The target is a CspA-family cold shock protein from Pedobacter: MRTTGKVKWFNSAKGFGFITPEDGGKDIFVHFSAIAGDSFRELNEGDSVEFELNEGKKGPEASNVTVL

The starting binder is an antibody Fv, numbered sequentially along each chain: VH: QVQLQESGPGLVKPSETLSLTCTVSGGGYDVIFLNLGWIRQPPGKGLEWIGSINGSGTTLYNPSLKSRVTISVDTSKNQFSLKMNSMTAADTAVYYCARIGVRRRRRRRRYTEAWFDYWGQGTLVTVSS VL: QSALTQPPSVSGAPGQRVAISCTGSSANIDDGNVIHWYQQLPRTAPKLLIYGANKRPSGVPDRFSGSQSGTSASLVITGLQPEDEADYFCQSYLSGSSRFVFGTGTKVTVL

In silico complex, binder last:
Amino acid sequence: MRTTGKVKWFNSAKGFGFITPEDGGKDIFVHFSAIAGDSFRELNEGDSVEFELNEGKKGPEASNVTVL
Amino acid sequence: QVQLQESGPGLVKPSETLSLTCTVSGGGYDVIFLNLGWIRQPPGKGLEWIGSINGSGTTLYNPSLKSRVTISVDTSKNQFSLKMNSMTAADTAVYYCARIGVRRRRRRRRYTEAWFDYWGQGTLVTVSS
Amino acid sequence: QSALTQPPSVSGAPGQRVAISCTGSSANIDDGNVIHWYQQLPRTAPKLLIYGANKRPSGVPDRFSGSQSGTSASLVITGLQPEDEADYFCQSYLSGSSRFVFGTGTKVTVL
């Protein structure tokens, strides 16, 4: 099931960030390796994204993230 | 702030292979997270994009050069490499590596903006017998 | 395949305004044809001057401005200074074909 949100911040030097879900739940971790689409593996603050929400060992985590 | 430094031989004989490296330092960057381009400039002339690579090793190439060019990344050395086969006098140029900045947008459909926000100093490669 | 076309040279006196055009073909009109600009001082590497058509990176003076409408982009230098004498290049990334394209370059001369 795919969910939407906005990128809260993404640290391009360290390759991770967080997504604020559209429904106002807890921020969701995103690793650069989860970014789909073109060959560039970077997100920008404020990007609208669609993703699959997974339960990771350290809390909710996004996979198959595409920028809308 | 990230720093990029090209290195390699300044002189290459015709028909031989050019091999350059781009070393990444500063800014807290690990090359696995970077998008990097190689660009060249013949003396007194304009800029030509050679190709690009991300830290996972995914490449894009200028179609006019693709048959002769290989771009790679070595994450353990924080280095990107450029190899270009079959060099000729027309390949004499200053060679640059540059970090690629990216912004994704949507109007009617999704598209990517991409530009070169940090450049190395460049290294002159002369092809001469 | 078309390059981005720029005038070969422009000139102005100190304090004056100069404008540099960057024009793409119809093949460069679709989404992703946003123009970025670089300054190349003599014997140095290019430096990002304007990105996203009109945004200045930190450290670029506000006398440099960019704009874009349709197939045409413009870089404007107001209050021209001797240190602005350089080559200027526009660039786009063609998102549909995953290619970077540079403009033909413009030499700015300060009289």

The site takes in the target's S12–G15, helical F32, the loop residues I35 and D38–N44, and V67 and L68 at the C-terminus. Every structure and outcome here is a computed prediction, with no lab measurement behind it. The starting design, our first incumbent, has no reliable pose, so its contacts are unknown.

## Serine and arginine

Is VH F33S/G101R, in CDR-H1 and CDR-H3, a predicted upgrade or downgrade? Neither; it is a sideways move, and the incumbent stays. VH S33 hydrogen-bonds to the backbone of target S12 and A13, and VH R101 forms a salt bridge with target E42, but these bring no net gain.

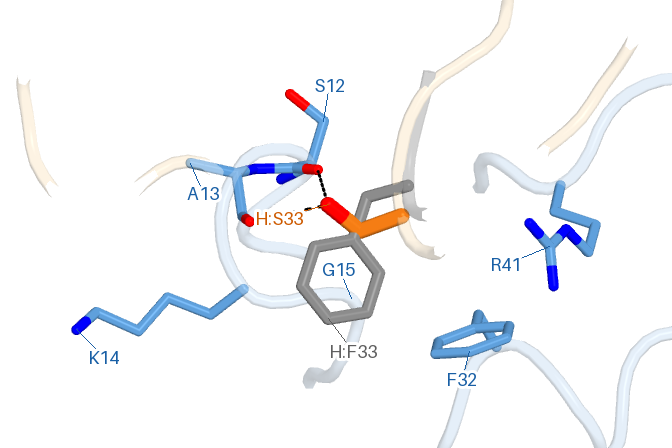
VH F33S near target S12–G15 and F32, with the old side chain gray, the new one orange and the target blue. Each close-up shows one of several predicted models, with close polar atoms joined by dashes; some don't hold up in repeat predictions, and the text doesn't count them.

## One mutation per chain

Would VH N35K with VL F100M, in CDR-H1 and CDR-L3, likely compromise the binder's hold? Yes, the predicted hold weakens. Neither design settles into a trustworthy pose, so contacts cannot say why.

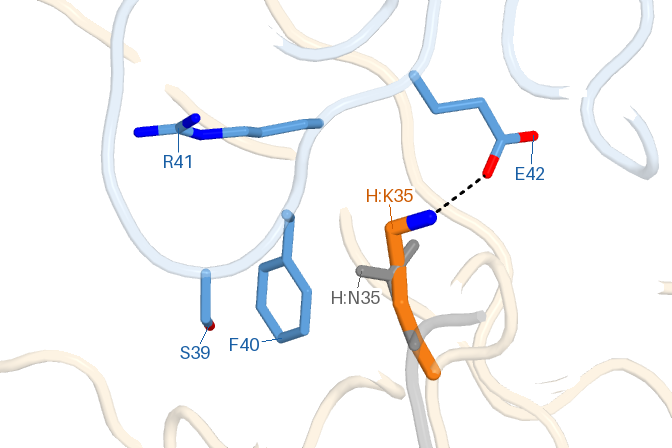
VH N35K beside target S39–E42.

## Glutamate and threonine

Does VH I32E/N54T, in CDR-H1 and CDR-H2, make the binder less effective? No, it is predicted to be more effective and becomes the incumbent. VH T54 hydrogen-bonds to the backbone of target S39 and packs against S39 and F40, while VH E32 only grazes target F32. Threonine's hydroxyl and methyl plausibly suit this partly polar, partly aromatic loop, though either mutation could be responsible.

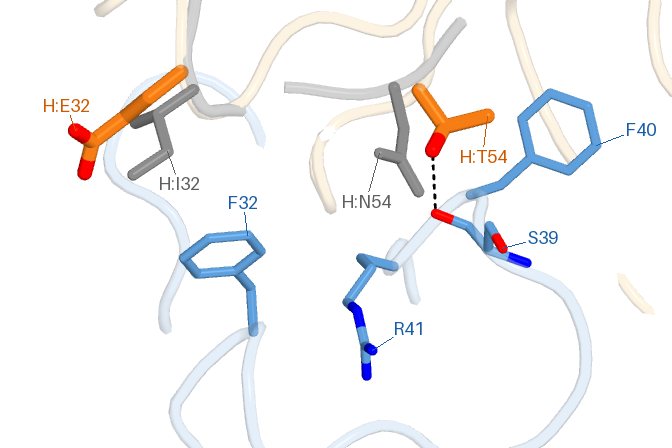
VH I32E/N54T with target F32 and S39–R41.

## Two hydrophobic swaps

In the incumbent, VH F33 rests against target K14, G15 and F32, and VH L60 brushes target F40. Would VH F33V/L60M be a step backward? Yes, predicted binding worsens, and the pose becomes uncertain. Valine may be too short to cover the ring's patch, although L60M could contribute.

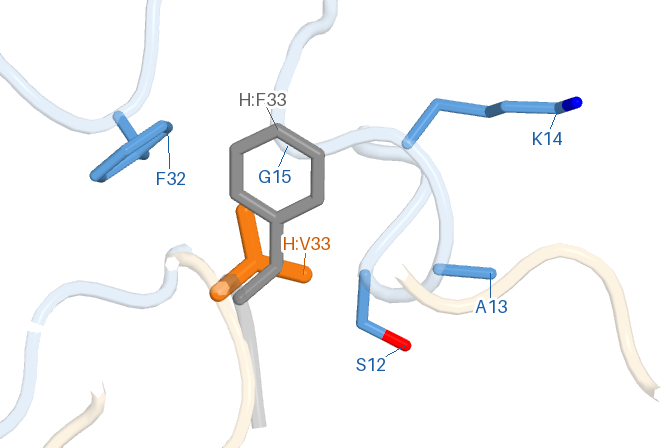
VH F33V near target S12–G15 and F32.

## Leucine and lysine

VH F33L/R110K replaces the same ring and a CDR-H3 arginine that hydrogen-bonds to the backbone of target V67. Does it compromise predicted binding relative to the incumbent? Yes, severely, leaving no dependable pose. The swaps look conservative, but leucine lacks a flat face and lysine lacks arginine's spread of hydrogen-bond donors. Either loss could matter.

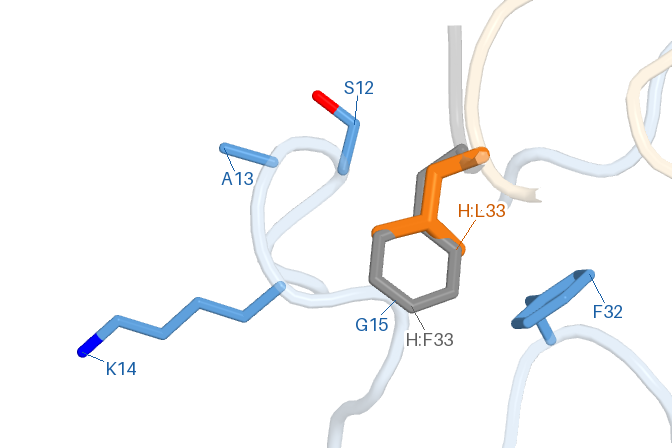
VH F33L near target S12–G15 and F32.

## Introducing charges

VH V102, in CDR-H3, packs against target F40 and E42, and its backbone hydrogen-bonds to target N44. Is VH F33R/V102E, which also removes the ring, an upgrade or a downgrade? A large predicted downgrade, with no clear pose. Charge may be unwelcome at both spots: the arginine would sit near target K14 and the glutamate near target E42.

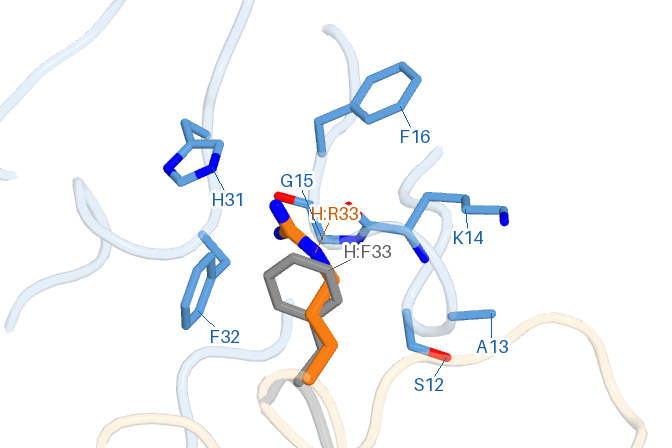
VH F33R laid onto the earlier design's pose, near target S12–F16, H31 and F32.

## Tyrosine and leucine

VH R104 forms a salt bridge with target D38, hydrogen-bonds to the backbone of E42 and lies against V67. Would VH F33Y/R104L likely compromise the hold? Unlikely; the predicted hold stays about the same, and the incumbent remains.

VH Y33 keeps phenylalanine's contacts and adds target A13, suggesting that another aromatic fits. VH L104 keeps only V67. Elsewhere, changes may offset one another: VH R103 gains a salt bridge with target D47, for instance, while VH N35 loses its hydrogen bonds to target F40 and E42.

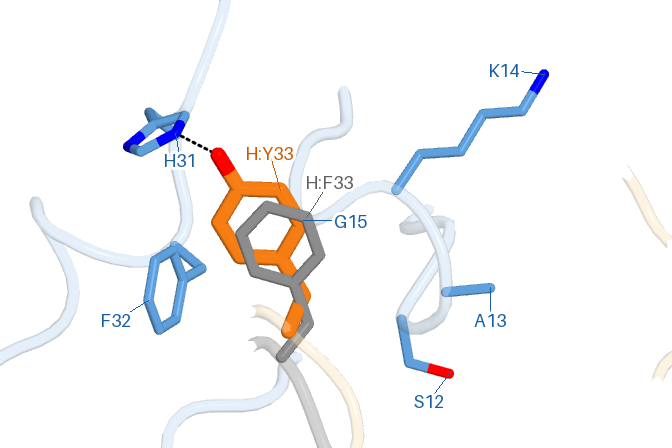
VH F33Y near target S12–G15, H31 and F32.

## Along CDR-H3

VH R106 packs against target L68, and VH A114 just reaches target F40. Does VH R106M/A114S make the binder less effective? Yes, it is predicted to be less effective, and its placement is uncertain. Methionine might seem a good partner for leucine, so the old contacts offer no clear explanation.

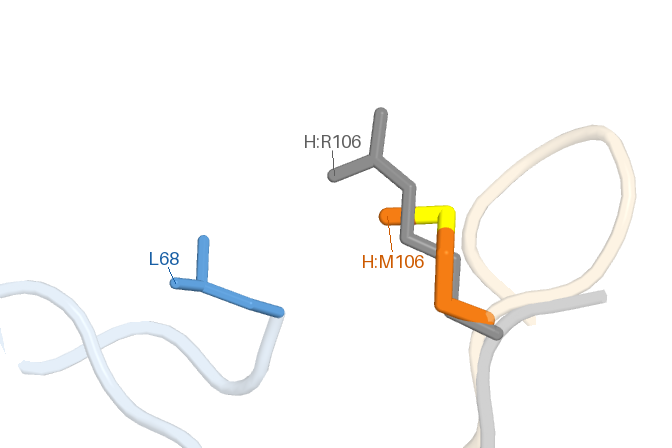
VH R106M laid onto the earlier design's pose, beside target L68.

## A ring for an arginine

VH R110F changes only the arginine that hydrogen-bonds to target V67. Would it be a step backward? Yes, predicted binding worsens sharply, and the pose is no longer reliable. Phenylalanine cannot donate that bond. Together with the earlier lysine variant, this suggests a need for arginine's particular reach and geometry.

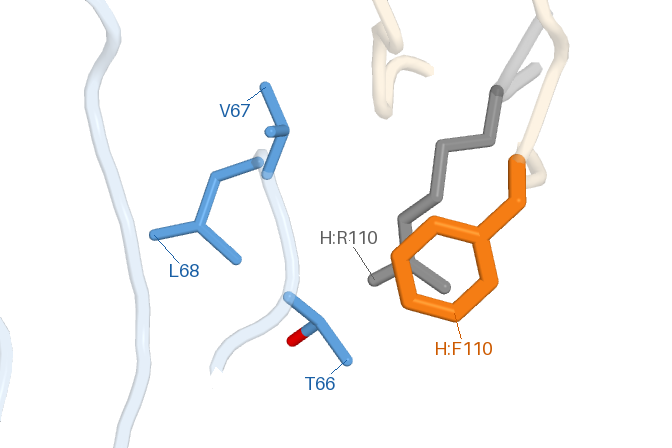
VH R110F beside target T66–L68.

## CDR-H2 and CDR-L3

Neither VH G57 nor VL R99 makes steady contact with the target. Does VH G57R with VL R99L compromise binding? No, it is a large predicted improvement, and both mutations carry forward.

The new residues make no steady contact either. VH R110 picks up packing against target L68, while VH Y29 and I100 lose theirs against target S12 and F40. These shifts do not explain the gain, which may come indirectly from loop shape or charge placement.

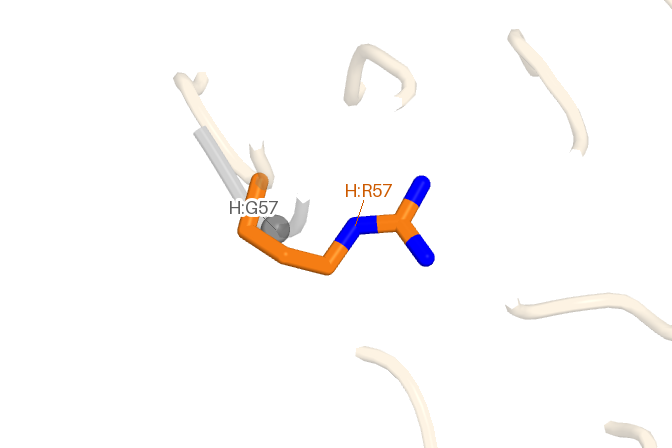
VH G57R, with no target residue close enough to draw.

## Lysine and serine

VH F33 still lies against target K14, G15 and F32, while VH R106 now only skims target L68. Is VH F33K/R106S an upgrade or a downgrade? A steep predicted downgrade, without a credible pose. Putting lysine near target K14 in place of the ring is a plausible cause, though the serine may share the blame.

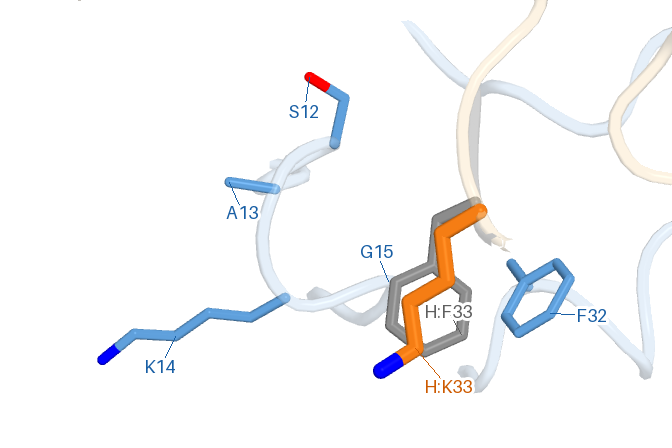
VH F33K near target S12–G15 and F32.

## Glutamine and tyrosine

VH T112, in CDR-H3, hydrogen-bonds to target D38 and packs against F40. Would VH F33Q/T112Y, which again replaces the ring, likely compromise the hold? Yes, the predicted hold is far weaker and the pose unresolved. Glutamine may be a poor partner for target F32, and tyrosine may be too bulky for threonine's place.

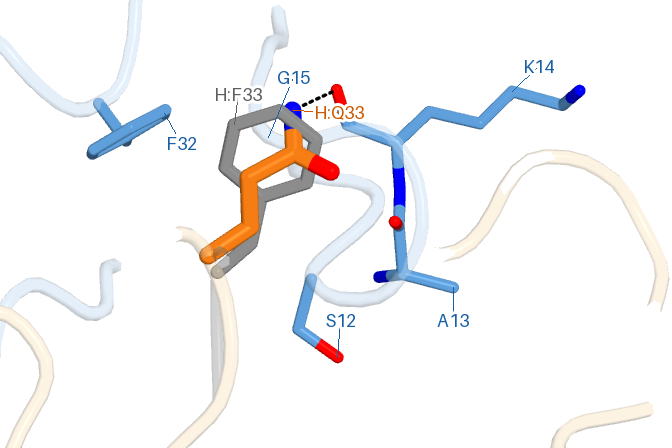
VH F33Q near target S12–G15 and F32.

## Revisiting a glycine

VH G101 has no steady target contact. Does VH G101R, this time alone, make the binder less effective? No, it is predicted to be more effective and takes over as incumbent.

VH R101 packs against target E42 and forms a salt bridge with it, while VH R99 gives up its own bridge to E42 and a hydrogen bond to target S12. Position 101 may simply be better placed to meet the acid. In the first variant, F33S or the different background may have masked this benefit.

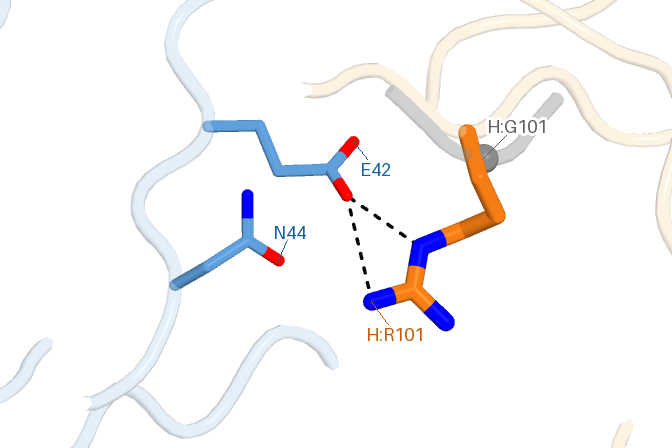
VH G101R with target E42 and N44.

## Threonine and phenylalanine

VH R99 now barely reaches target S12, and VL Y93 packs against target F40. Would VH R99T with VL Y93F be a step backward? Yes, predicted binding worsens. VL F93 keeps the packing, and VH T99 makes no steady contact. Elsewhere, VH T112 loses its hydrogen bond to target D38 and VH Y29 leaves target S12, so the old side chains may have helped position their neighbors.

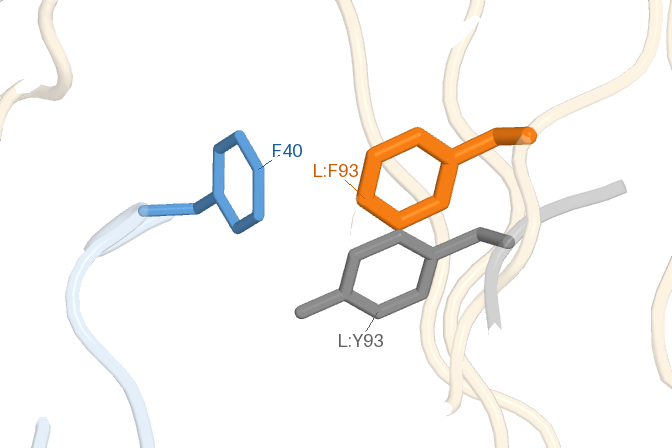
VL Y93F beside target F40.

## Smaller side chains

VH S56, in CDR-H2, hydrogen-bonds to the backbone of target S39 and packs against S39 and R41. Does VH F33S/S56G, which also removes the ring, compromise binding? Yes, by a wide predicted margin.

VH S33 bonds to the backbone of target A13 and touches F32, but no longer covers K14 and G15. VH G56 makes no steady contact. F33S was part of a neutral variant earlier, but that comparison was with a design lacking a reliable pose. Here, either lost foothold could be costly.

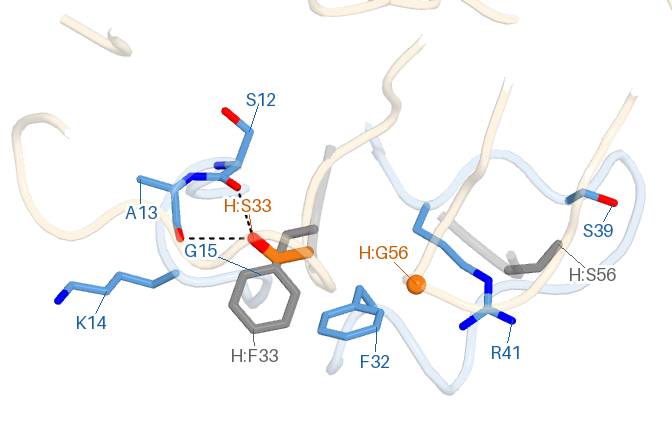
VH F33S/S56G with target S12–G15, F32, S39 and R41.

## What the target wants

The best design overall carries VH I32E/N54T/G57R/G101R and VL R99L. It is predicted to bind far better than the start, with a moderately confident interface: VH: QVQLQESGPGLVKPSETLSLTCTVSGGGYDVEFLNLGWIRQPPGKGLEWIGSITGSRTTLYNPSLKSRVTISVDTSKNQFSLKMNSMTAADTAVYYCARIRVRRRRRRRRYTEAWFDYWGQGTLVTVSS VL: QSALTQPPSVSGAPGQRVAISCTGSSANIDDGNVIHWYQQLPRTAPKLLIYGANKRPSGVPDRFSGSQSGTSASLVITGLQPEDEADYFCQSYLSGSSLFVFGTGTKVTVL

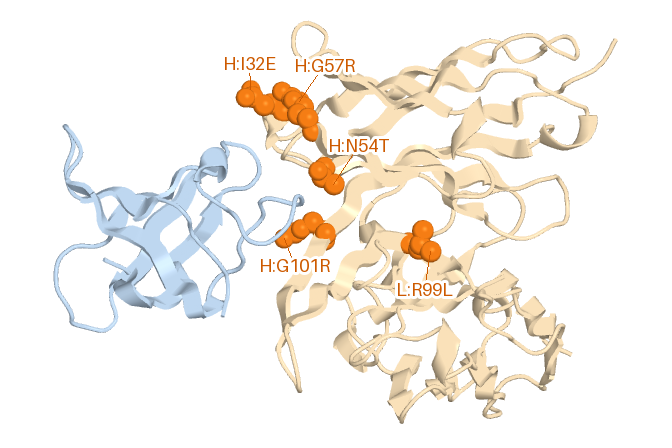
The final complex, with the target pale blue, the binder pale orange and side chains that differ from the start as orange spheres.

The predictions favor an aromatic at VH 33 against target K14, G15 and F32, although every test there included a second mutation. They favor small hydroxyl residues at VH 54 and 56 along target S39, and at VH 112 beside target D38. Target F40 is the hub, surrounded by residues including VH N35, I100, V102 and VL Y93.

The clearest evidence, from single mutations, supports arginine at VH 101 for target E42 and at VH 110 for the backbone of target V67. VH R104 appears more negotiable. The pairing of VH R57 and VL L99 is also favored, despite making no steady contact.

The predictions argue against nonaromatic residues at VH 33 and a ring at VH 110, and more tentatively against an acid at VH 102, bulk at VH 112 and glycine at VH 56.